Researcher: The target is the antirestriction protein ArdA from Emticicia oligotrophica.

Target sequence: NYLEAIKDMEDETIEALGLFIGDKDINKDTDFEELMQEFNDEYQGYYDGSEGAELEFTYQYIEEHGILNEMPEHLHNYFDYKAYAHDLFIEDFVDYDGHIFRRR

Starting binder: MARRRRSRISRRARRREARRRAREARSRRRAERRKKAMRGIKKILENFFGIDPEDYDDEELIEIFLAILEGA

Predicted complex (target, then binder):
Amino acid sequence: NYLEAIKDMEDETIEALGLFIGDKDINKDTDFEELMQEFNDEYQGYYDGSEGAELEFTYQYIEEHGILNEMPEHLHNYFDYKAYAHDLFIEDFVDYDGHIFRRR
Amino acid sequence: MARRRRSRISRRARRREARRRAREARSRRRAERRKKAMRGIKKILENFFGIDPEDYDDEELIEIFLAILEGA
């Protein structure tokens, strides 16, 4: 049951869900379970760091996807993380005031 | 007999004021974000669970929402 999977939502996740739904045209005929599945598929989490949400998310994304695996480790400090983050948030993700969603 | 008045705010006082303004700006952004998020939660409660959002305050609506999610 999809609703049971989200019953222990943190305050940040409840806020993200509200923001997600607030931008949508929904009515009584909308499939609620499908809507919740879309949210879970698109929501990436809340990021709040000294360098900003987008860059903090990008560091995690790069590590998870092995983006720099072919680059010798001593060169990683020269990689342009800000430019990469900029491209990610143009093409693939949206930053909603620290809440990160995948674009559809 | 009039002397130039002291018109300059100390550097320390300016830094304290700047920090206060930054805190206030962050607080306003958080409040606005929460207000926007409540619009979405109210849509869910009204359209899917038959709750009239005008009957409750925002804290009550959140508690109702969480209770619904915890229910079987």

Modeller: All structures and binding effects here are computed, and would need confirming by experiment.

Researcher: True or false: E60Q strengthens the binder's hold on the target.

Modeller: False; predicted binding is essentially unchanged. Glu60, in the binder's second helix, makes no lasting contact with the target, and neither does glutamine. Removing a negative charge here seems to matter little, so the starting design remains the parent.

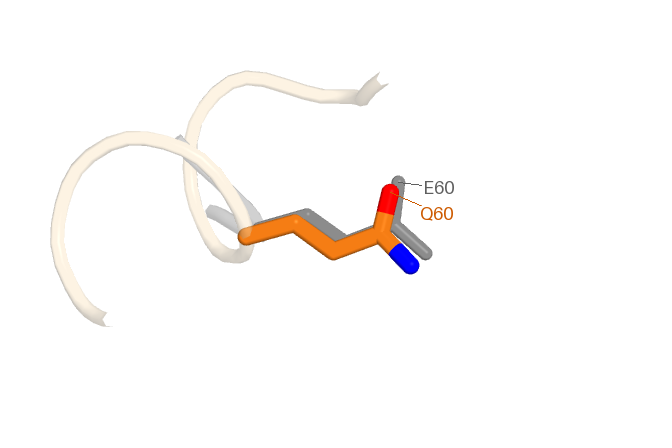
Close-up of E60Q, with the old side chain in gray and the new in orange; target residues, blue in these close-ups, are too distant to appear. In every panel, a dashed line is a polar contact in that particular model; the description keeps to bonds found in a majority of the models.

Researcher: What's the likely effect of A37I?

Modeller: Likely a large loss in binding. Ala37, in the binder's first helix, nestles against the target's Glu15, Gly18 and Leu19. Glycine has no side chain, so it lets a partner helix come very close. Bulky, branched isoleucine probably cannot fit that gap, and the mutant has no reliably predicted binding arrangement. Alanine stays.

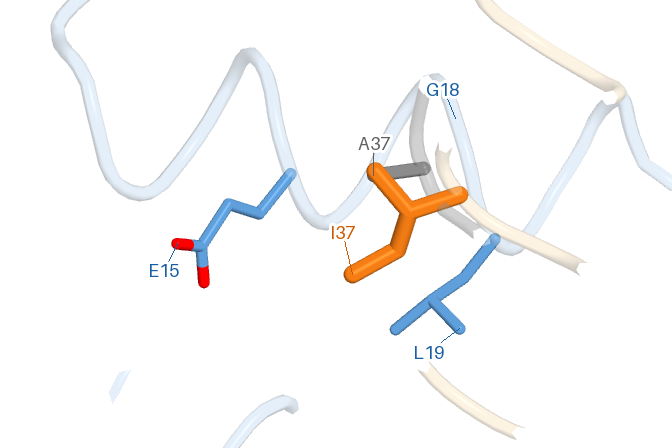
Close-up of A37I with the target's Glu15, Gly18 and Leu19.

Researcher: What consequence does I62P have for binding?

Modeller: Predicted binding becomes stronger, and this mutant is the new parent. Ile62, in the second helix, only grazes the target's Ile14, and proline has no steady contact at all. Elsewhere, the binder's Lys36 gains packing on the target's Leu19, and its Phe48 and Phe49 reach the target's Tyr2. The binder's Ile41 and Phe65 leave the target's Gly18 and Leu17, respectively. Proline restricts the backbone and may alter how the helices sit, but the contacts don't establish the cause.

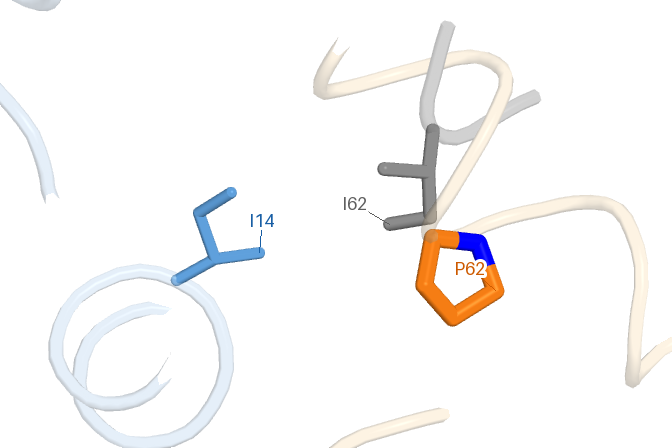
Close-up of I62P with the target's Ile14.

Researcher: Does the R3L mutant bind more tightly than the parent?

Modeller: No, modelled binding is essentially unchanged. Position 3 lies near the start of the first helix, where neither arginine nor leucine engages the target, so the new hydrophobic side chain has nothing there to pack against. The parent keeps Arg3.

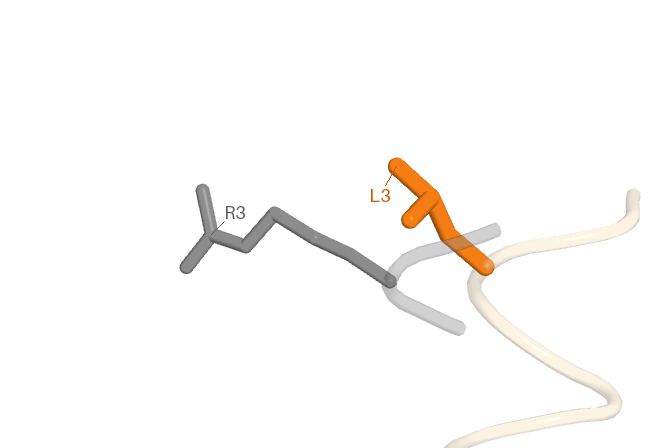
Close-up of R3L, with no target residue near enough to draw.

Researcher: Could you say whether E70A is a favourable change?

Modeller: It is predicted to be neutral. In the parent, Glu70 of the second helix has no persistent target contact, and alanine adds none. Removing an acid might seem helpful against such an acidic target, but it brings no evident benefit here, and Glu70 stays.

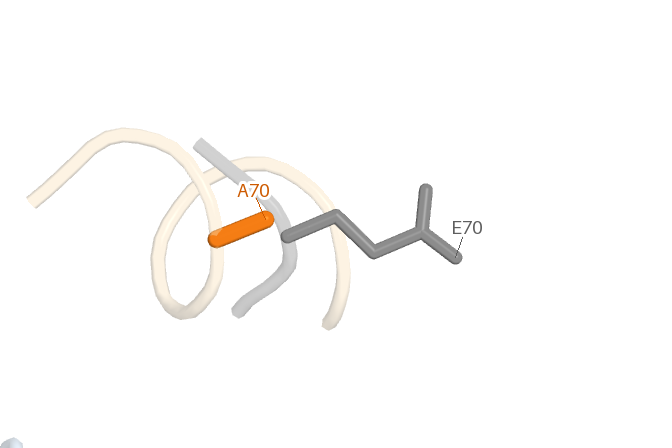
Close-up of E70A, with no target residue within drawing range.

Researcher: Evaluate K36L against the parent.

Modeller: It probably underperforms the parent by a wide margin. Lys36, in the first helix, packs against the target's Leu19, Asp23 and Tyr96 and forms a salt bridge with Asp23. Leucine merely brushes the target's Gly18, Leu19 and Gly22. Lysine offers a long, greasy stem with a charged tip, and the shorter, uncharged leucine appears to replace neither the reach nor the charge. The mutation is dropped.

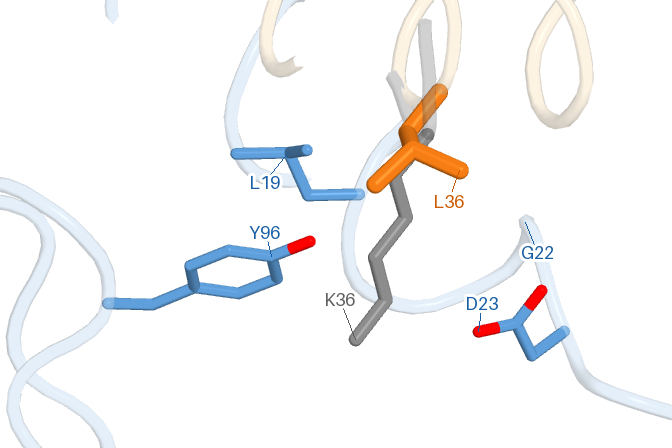
Close-up of K36L with the target's Leu19, Gly22, Asp23 and Tyr96.

Researcher: True or false: A72L strengthens binding.

Modeller: False; computed binding is about the same. Ala72, the binder's last residue, rests against the target's Leu3, whereas leucine finds no stable contact. A chain end is often mobile, which may explain why losing that contact costs so little. The parent is unchanged.

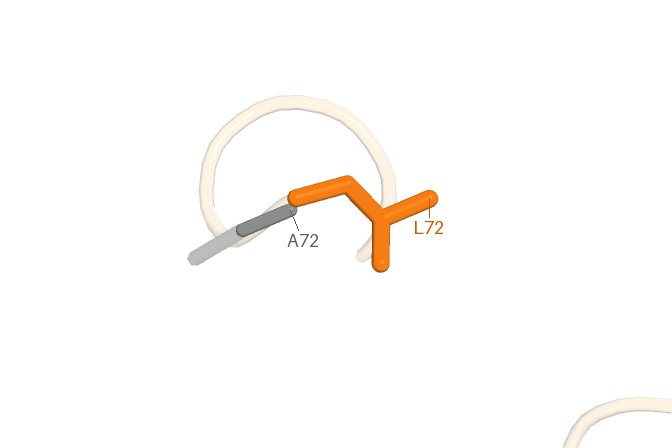
Close-up of A72L, with the old binder laid onto the new pose and no target residue close enough to show.

Researcher: What's the likely effect of K36R?

Modeller: Likely no real change in binding. Like lysine, arginine packs on the target's Leu19 and Tyr96 and forms the salt bridge to Asp23. It also hydrogen bonds to the backbone of Leu19, without a net gain. Set beside leucine, this suggests that the position needs a long, positive side chain and that either will do. Lys36 is retained.

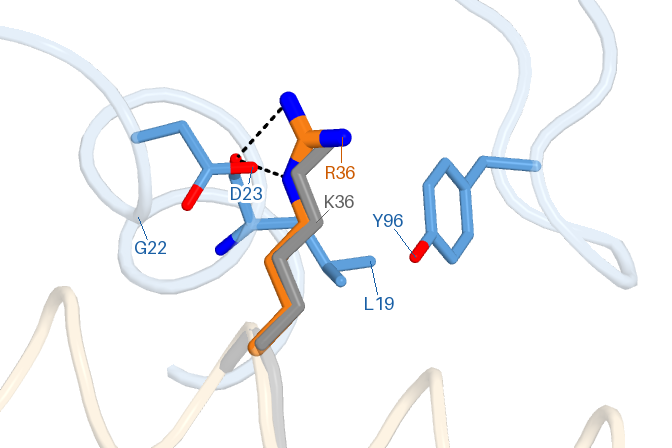
Close-up of K36R with the target's Leu19, Gly22, Asp23 and Tyr96.

Researcher: What does F48D do to binding?

Modeller: Predicted binding becomes much weaker. Phe48, late in the first helix, lays its ring against the target's Tyr2, Ile26, Thr30 and Phe32. With aspartate, the binder cannot be placed on the target with any confidence. The likely reason is that a large hydrophobic anchor gives way to a small charged group, which is costly to bury in a mostly nonpolar patch. Phe48 stays.

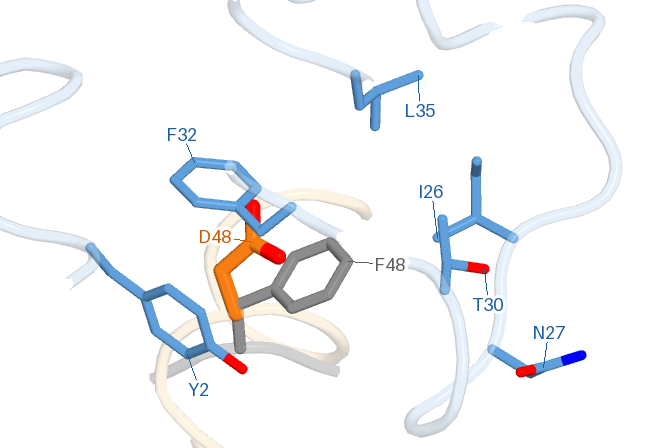
Close-up of F48D, with the mutant laid onto the parent's pose beside the target's Tyr2, Ile26, Asn27, Thr30, Phe32 and Leu35.

Researcher: Does the N47T mutant bind more tightly than the parent?

Modeller: No; binding is predicted to be weaker. Asn47, in the first helix, lies along the target loop containing Ile26, Asn27 and Lys28, and hydrogen bonds to the backbone of Lys28. Threonine keeps only the packing on Asn27. It is polar too, but its hydroxyl sits closer to the main chain and probably cannot reach the same partner. It is not carried forward.

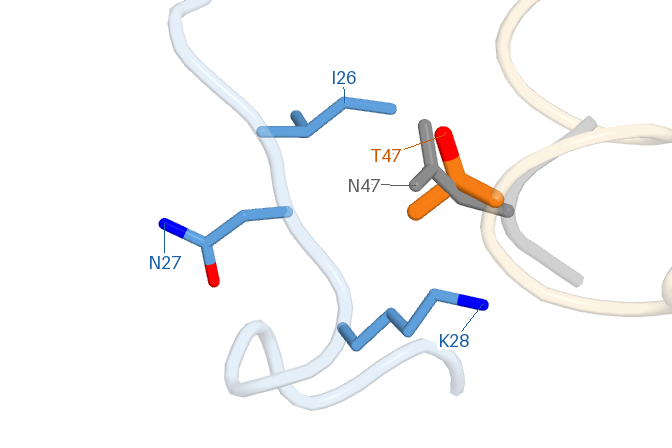
Close-up of N47T with the target's Ile26, Asn27 and Lys28.

Researcher: Is N47I a favourable change?

Modeller: No, it is predicted to be unfavourable. Isoleucine preserves asparagine's packing on the target's Ile26, Asn27 and Lys28, but its side chain cannot hydrogen bond, so the link to the Lys28 backbone goes. Covering the loop is apparently not enough, although other contacts shift as well, including loss of the salt bridge from the binder's Arg39 to the target's Asp23. The parent keeps Asn47.

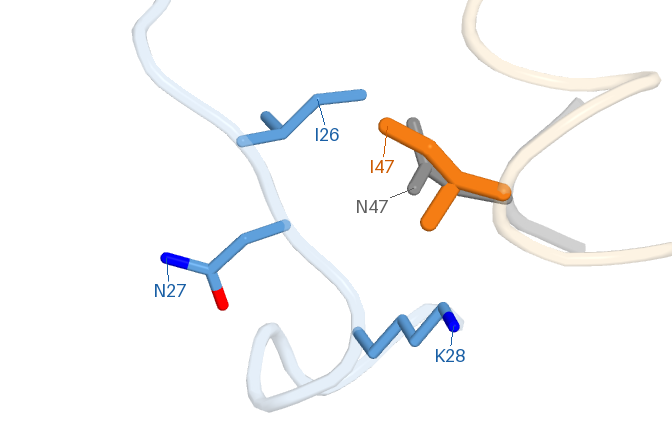
Close-up of N47I with the target's Ile26, Asn27 and Lys28.

Researcher: Evaluate R33Y against the parent.

Modeller: It probably matches the parent. Arg33, in the first helix, forms salt bridges with the target's Glu15 and Asp97, hydrogen bonds to the Asp97 backbone, and packs on Leu19, Tyr96 and Asp97. Tyrosine retains only the packing on Tyr96 and Asp97. However, the binder's Arg30 now pairs with Asp97, which may compensate. A well-connected residue can be replaceable when a neighbour takes over part of its job. With no gain, Arg33 stays.

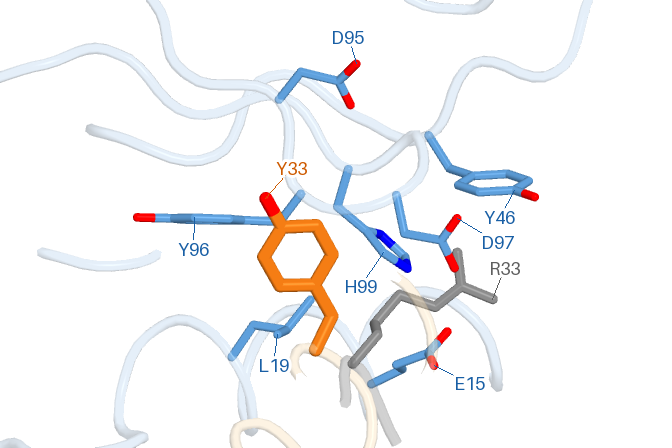
Close-up of R33Y with the target's Glu15, Leu19, Tyr46, Asp95, Tyr96, Asp97 and His99.

Researcher: True or false: K36H strengthens binding.

Modeller: False; modelled binding gets weaker. Histidine still packs on the target's Leu19, but lacks lysine's contact with Tyr96 and its salt bridge to Asp23. It is shorter and mostly uncharged at neutral pH, so this fits the pattern from leucine and arginine: length and positive charge together seem to suit this spot. Lysine remains.

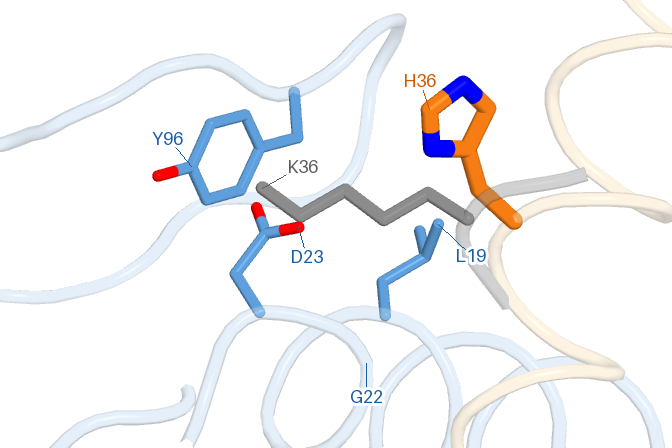
Close-up of K36H with the target's Leu19, Gly22, Asp23 and Tyr96.

Researcher: What's the likely effect of K43R?

Modeller: Likely a loss in binding. Lys43, in the first helix, packs on the target's Ile21 and Ile26 and hydrogen bonds to the backbones of Gly22 and Lys24. Arginine keeps the Ile26 and Lys24 interactions but loses those with Ile21 and Gly22. Lysine's compact tip probably fits among the backbone oxygens better than arginine's broad, flat one. The same swap is tolerated at position 36, but here shape seems to count as well as charge, and Lys43 stays.

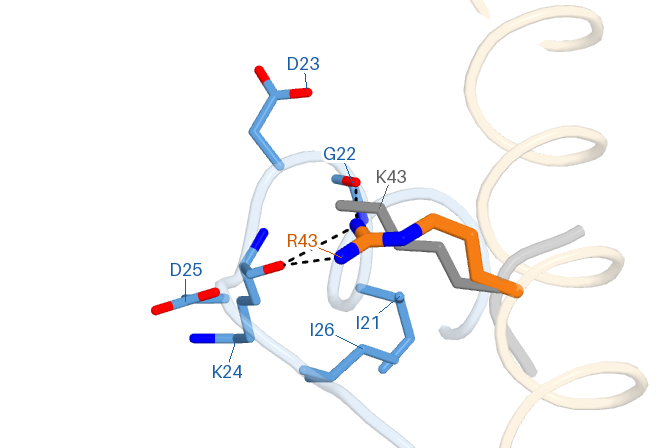
Close-up of K43R with the target loop and its neighbours, from Ile21 to Ile26.

Researcher: What consequence does N47H have for binding?

Modeller: Predicted binding becomes weaker. Histidine packs on the target's Ile26 and Asn27 and does form a backbone hydrogen bond, but to Asn27 instead of Lys28. Like threonine and isoleucine, it lacks the Lys28 bond, which suggests that this particular geometry matters. Each of these mutants also loses the salt bridge between the binder's Arg39 and the target's Asp23, so the effects can't be separated. Asparagine is kept.

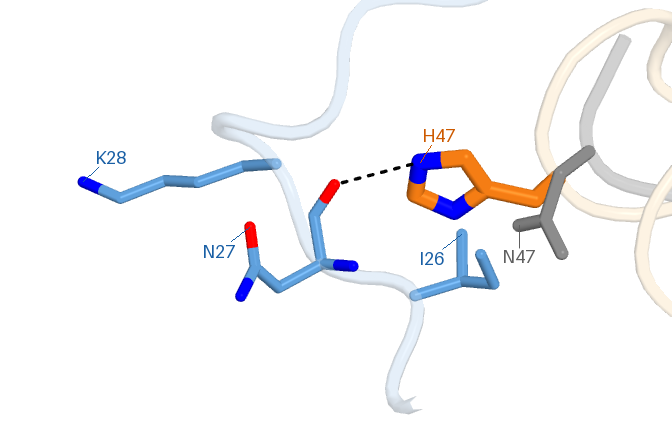
Close-up of N47H with the target's Ile26, Asn27 and Lys28.

Researcher: Does the F65L mutant bind more tightly than the parent?

Modeller: Yes, it is predicted to bind more tightly, and it becomes the parent, carrying I62P/F65L. At this second-helix position, both phenylalanine and leucine pack on the target's Ile14. The differences lie elsewhere: the binder's Leu66 gains the target's Met9, its Leu69 gains Phe32, and its Phe48 gains Leu35. Meanwhile, the binder's Phe48 and Phe49 leave the target's Tyr2, and Phe49 also leaves Ile6. The smaller side chain may let the second helix settle better against the hydrophobic surface.

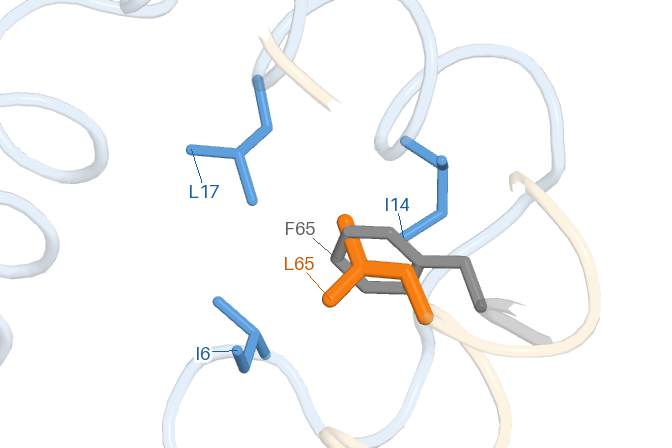
Close-up of F65L with the target's Ile6, Ile14 and Leu17.

Researcher: On this new parent, is A72L a favourable change?

Modeller: It is again predicted to be neutral. The terminal alanine now just skims the target's Leu3, and leucine just skims the target's Phe32. Neither is well buried, which probably explains why extra bulk earns nothing. Ala72 stays.

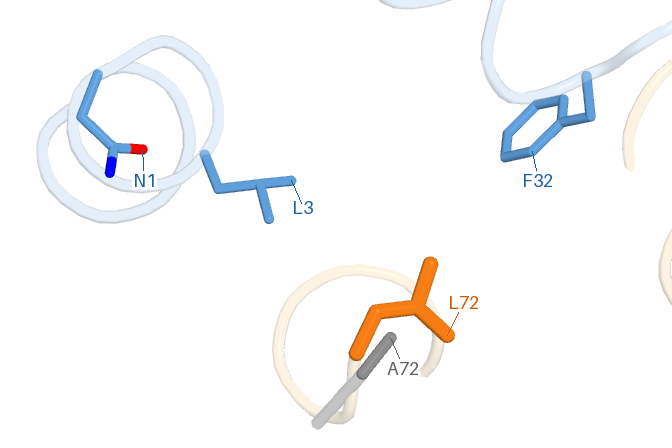
Close-up of A72L with the target's Asn1, Leu3 and Phe32.

Researcher: Evaluate L66R against the parent.

Modeller: It probably matches the parent. Leu66, in the second helix, packs on the target's Met9 and Ile14. Arginine keeps the Ile14 contact, hydrogen bonds to the Met9 backbone and forms a salt bridge with Asp11. However, the binder's Asn47 loses its hold on the target's Lys28, and its Leu65 leaves Ile14. The gains and losses may cancel, so Leu66 is retained.

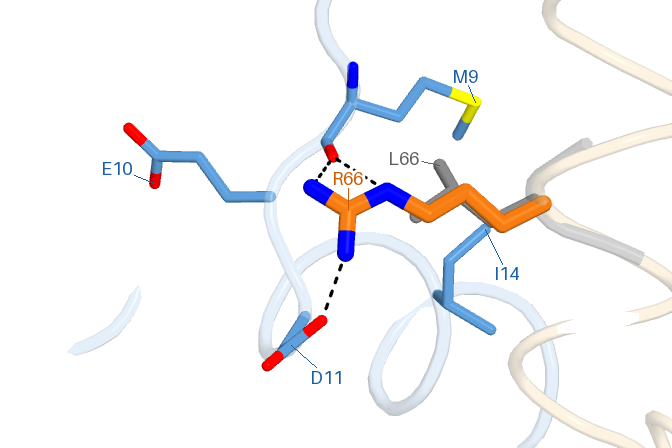
Close-up of L66R with the target's Met9, Glu10, Asp11 and Ile14.

Researcher: Which design is best overall?

Modeller: The I62P/F65L mutant. It is predicted to bind far better than the starting design, and its interface is modelled with confidence.

Final binder: MARRRRSRISRRARRREARRRAREARSRRRAERRKKAMRGIKKILENFFGIDPEDYDDEELPEILLAILEGA

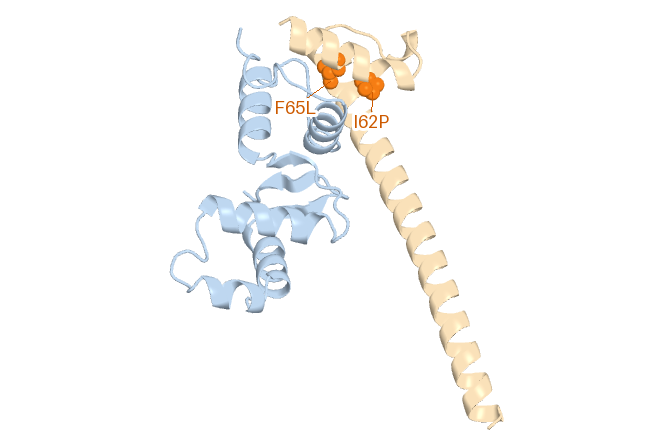
The whole final complex, with the target in pale blue, the binder in pale orange and the side chains that differ from the start as orange spheres.

Researcher: What does this target want from a binder?

Modeller: The predictions favor a hydrophobic centre bordered by well-placed polar groups. The binder's Phe48 appears to be an anchor, covering the target's Ile26, Thr30, Phe32 and Leu35. The binder's Ile41, Ile44, Phe49 and Leu69 extend that packing, though they are not varied here. Position 37 favors a small residue opposite the target's Gly18. In the second helix, proline at 62 and leucine at 65 are preferred, apparently through indirect effects.

At the border, the predictions favor lysine or arginine at 36, near the target's Leu19, Asp23 and Tyr96, although the final model lacks that residue's salt bridge and pairs Asp23 with the binder's Arg39. They favor lysine at 43 and asparagine at 47 for hydrogen bonds to the target's backbone at Gly22, Lys24 and Lys28. Binder positions 33 and 66 are more forgiving, accepting tyrosine and arginine respectively, while the changes at 3, 60, 70 and 72 make little difference.

The changes to avoid, by these predictions, are bulk at 37, an acid in place of Phe48, shorter uncharged residues at 36, and replacements at 43 or 47 that disturb the backbone hydrogen bonds.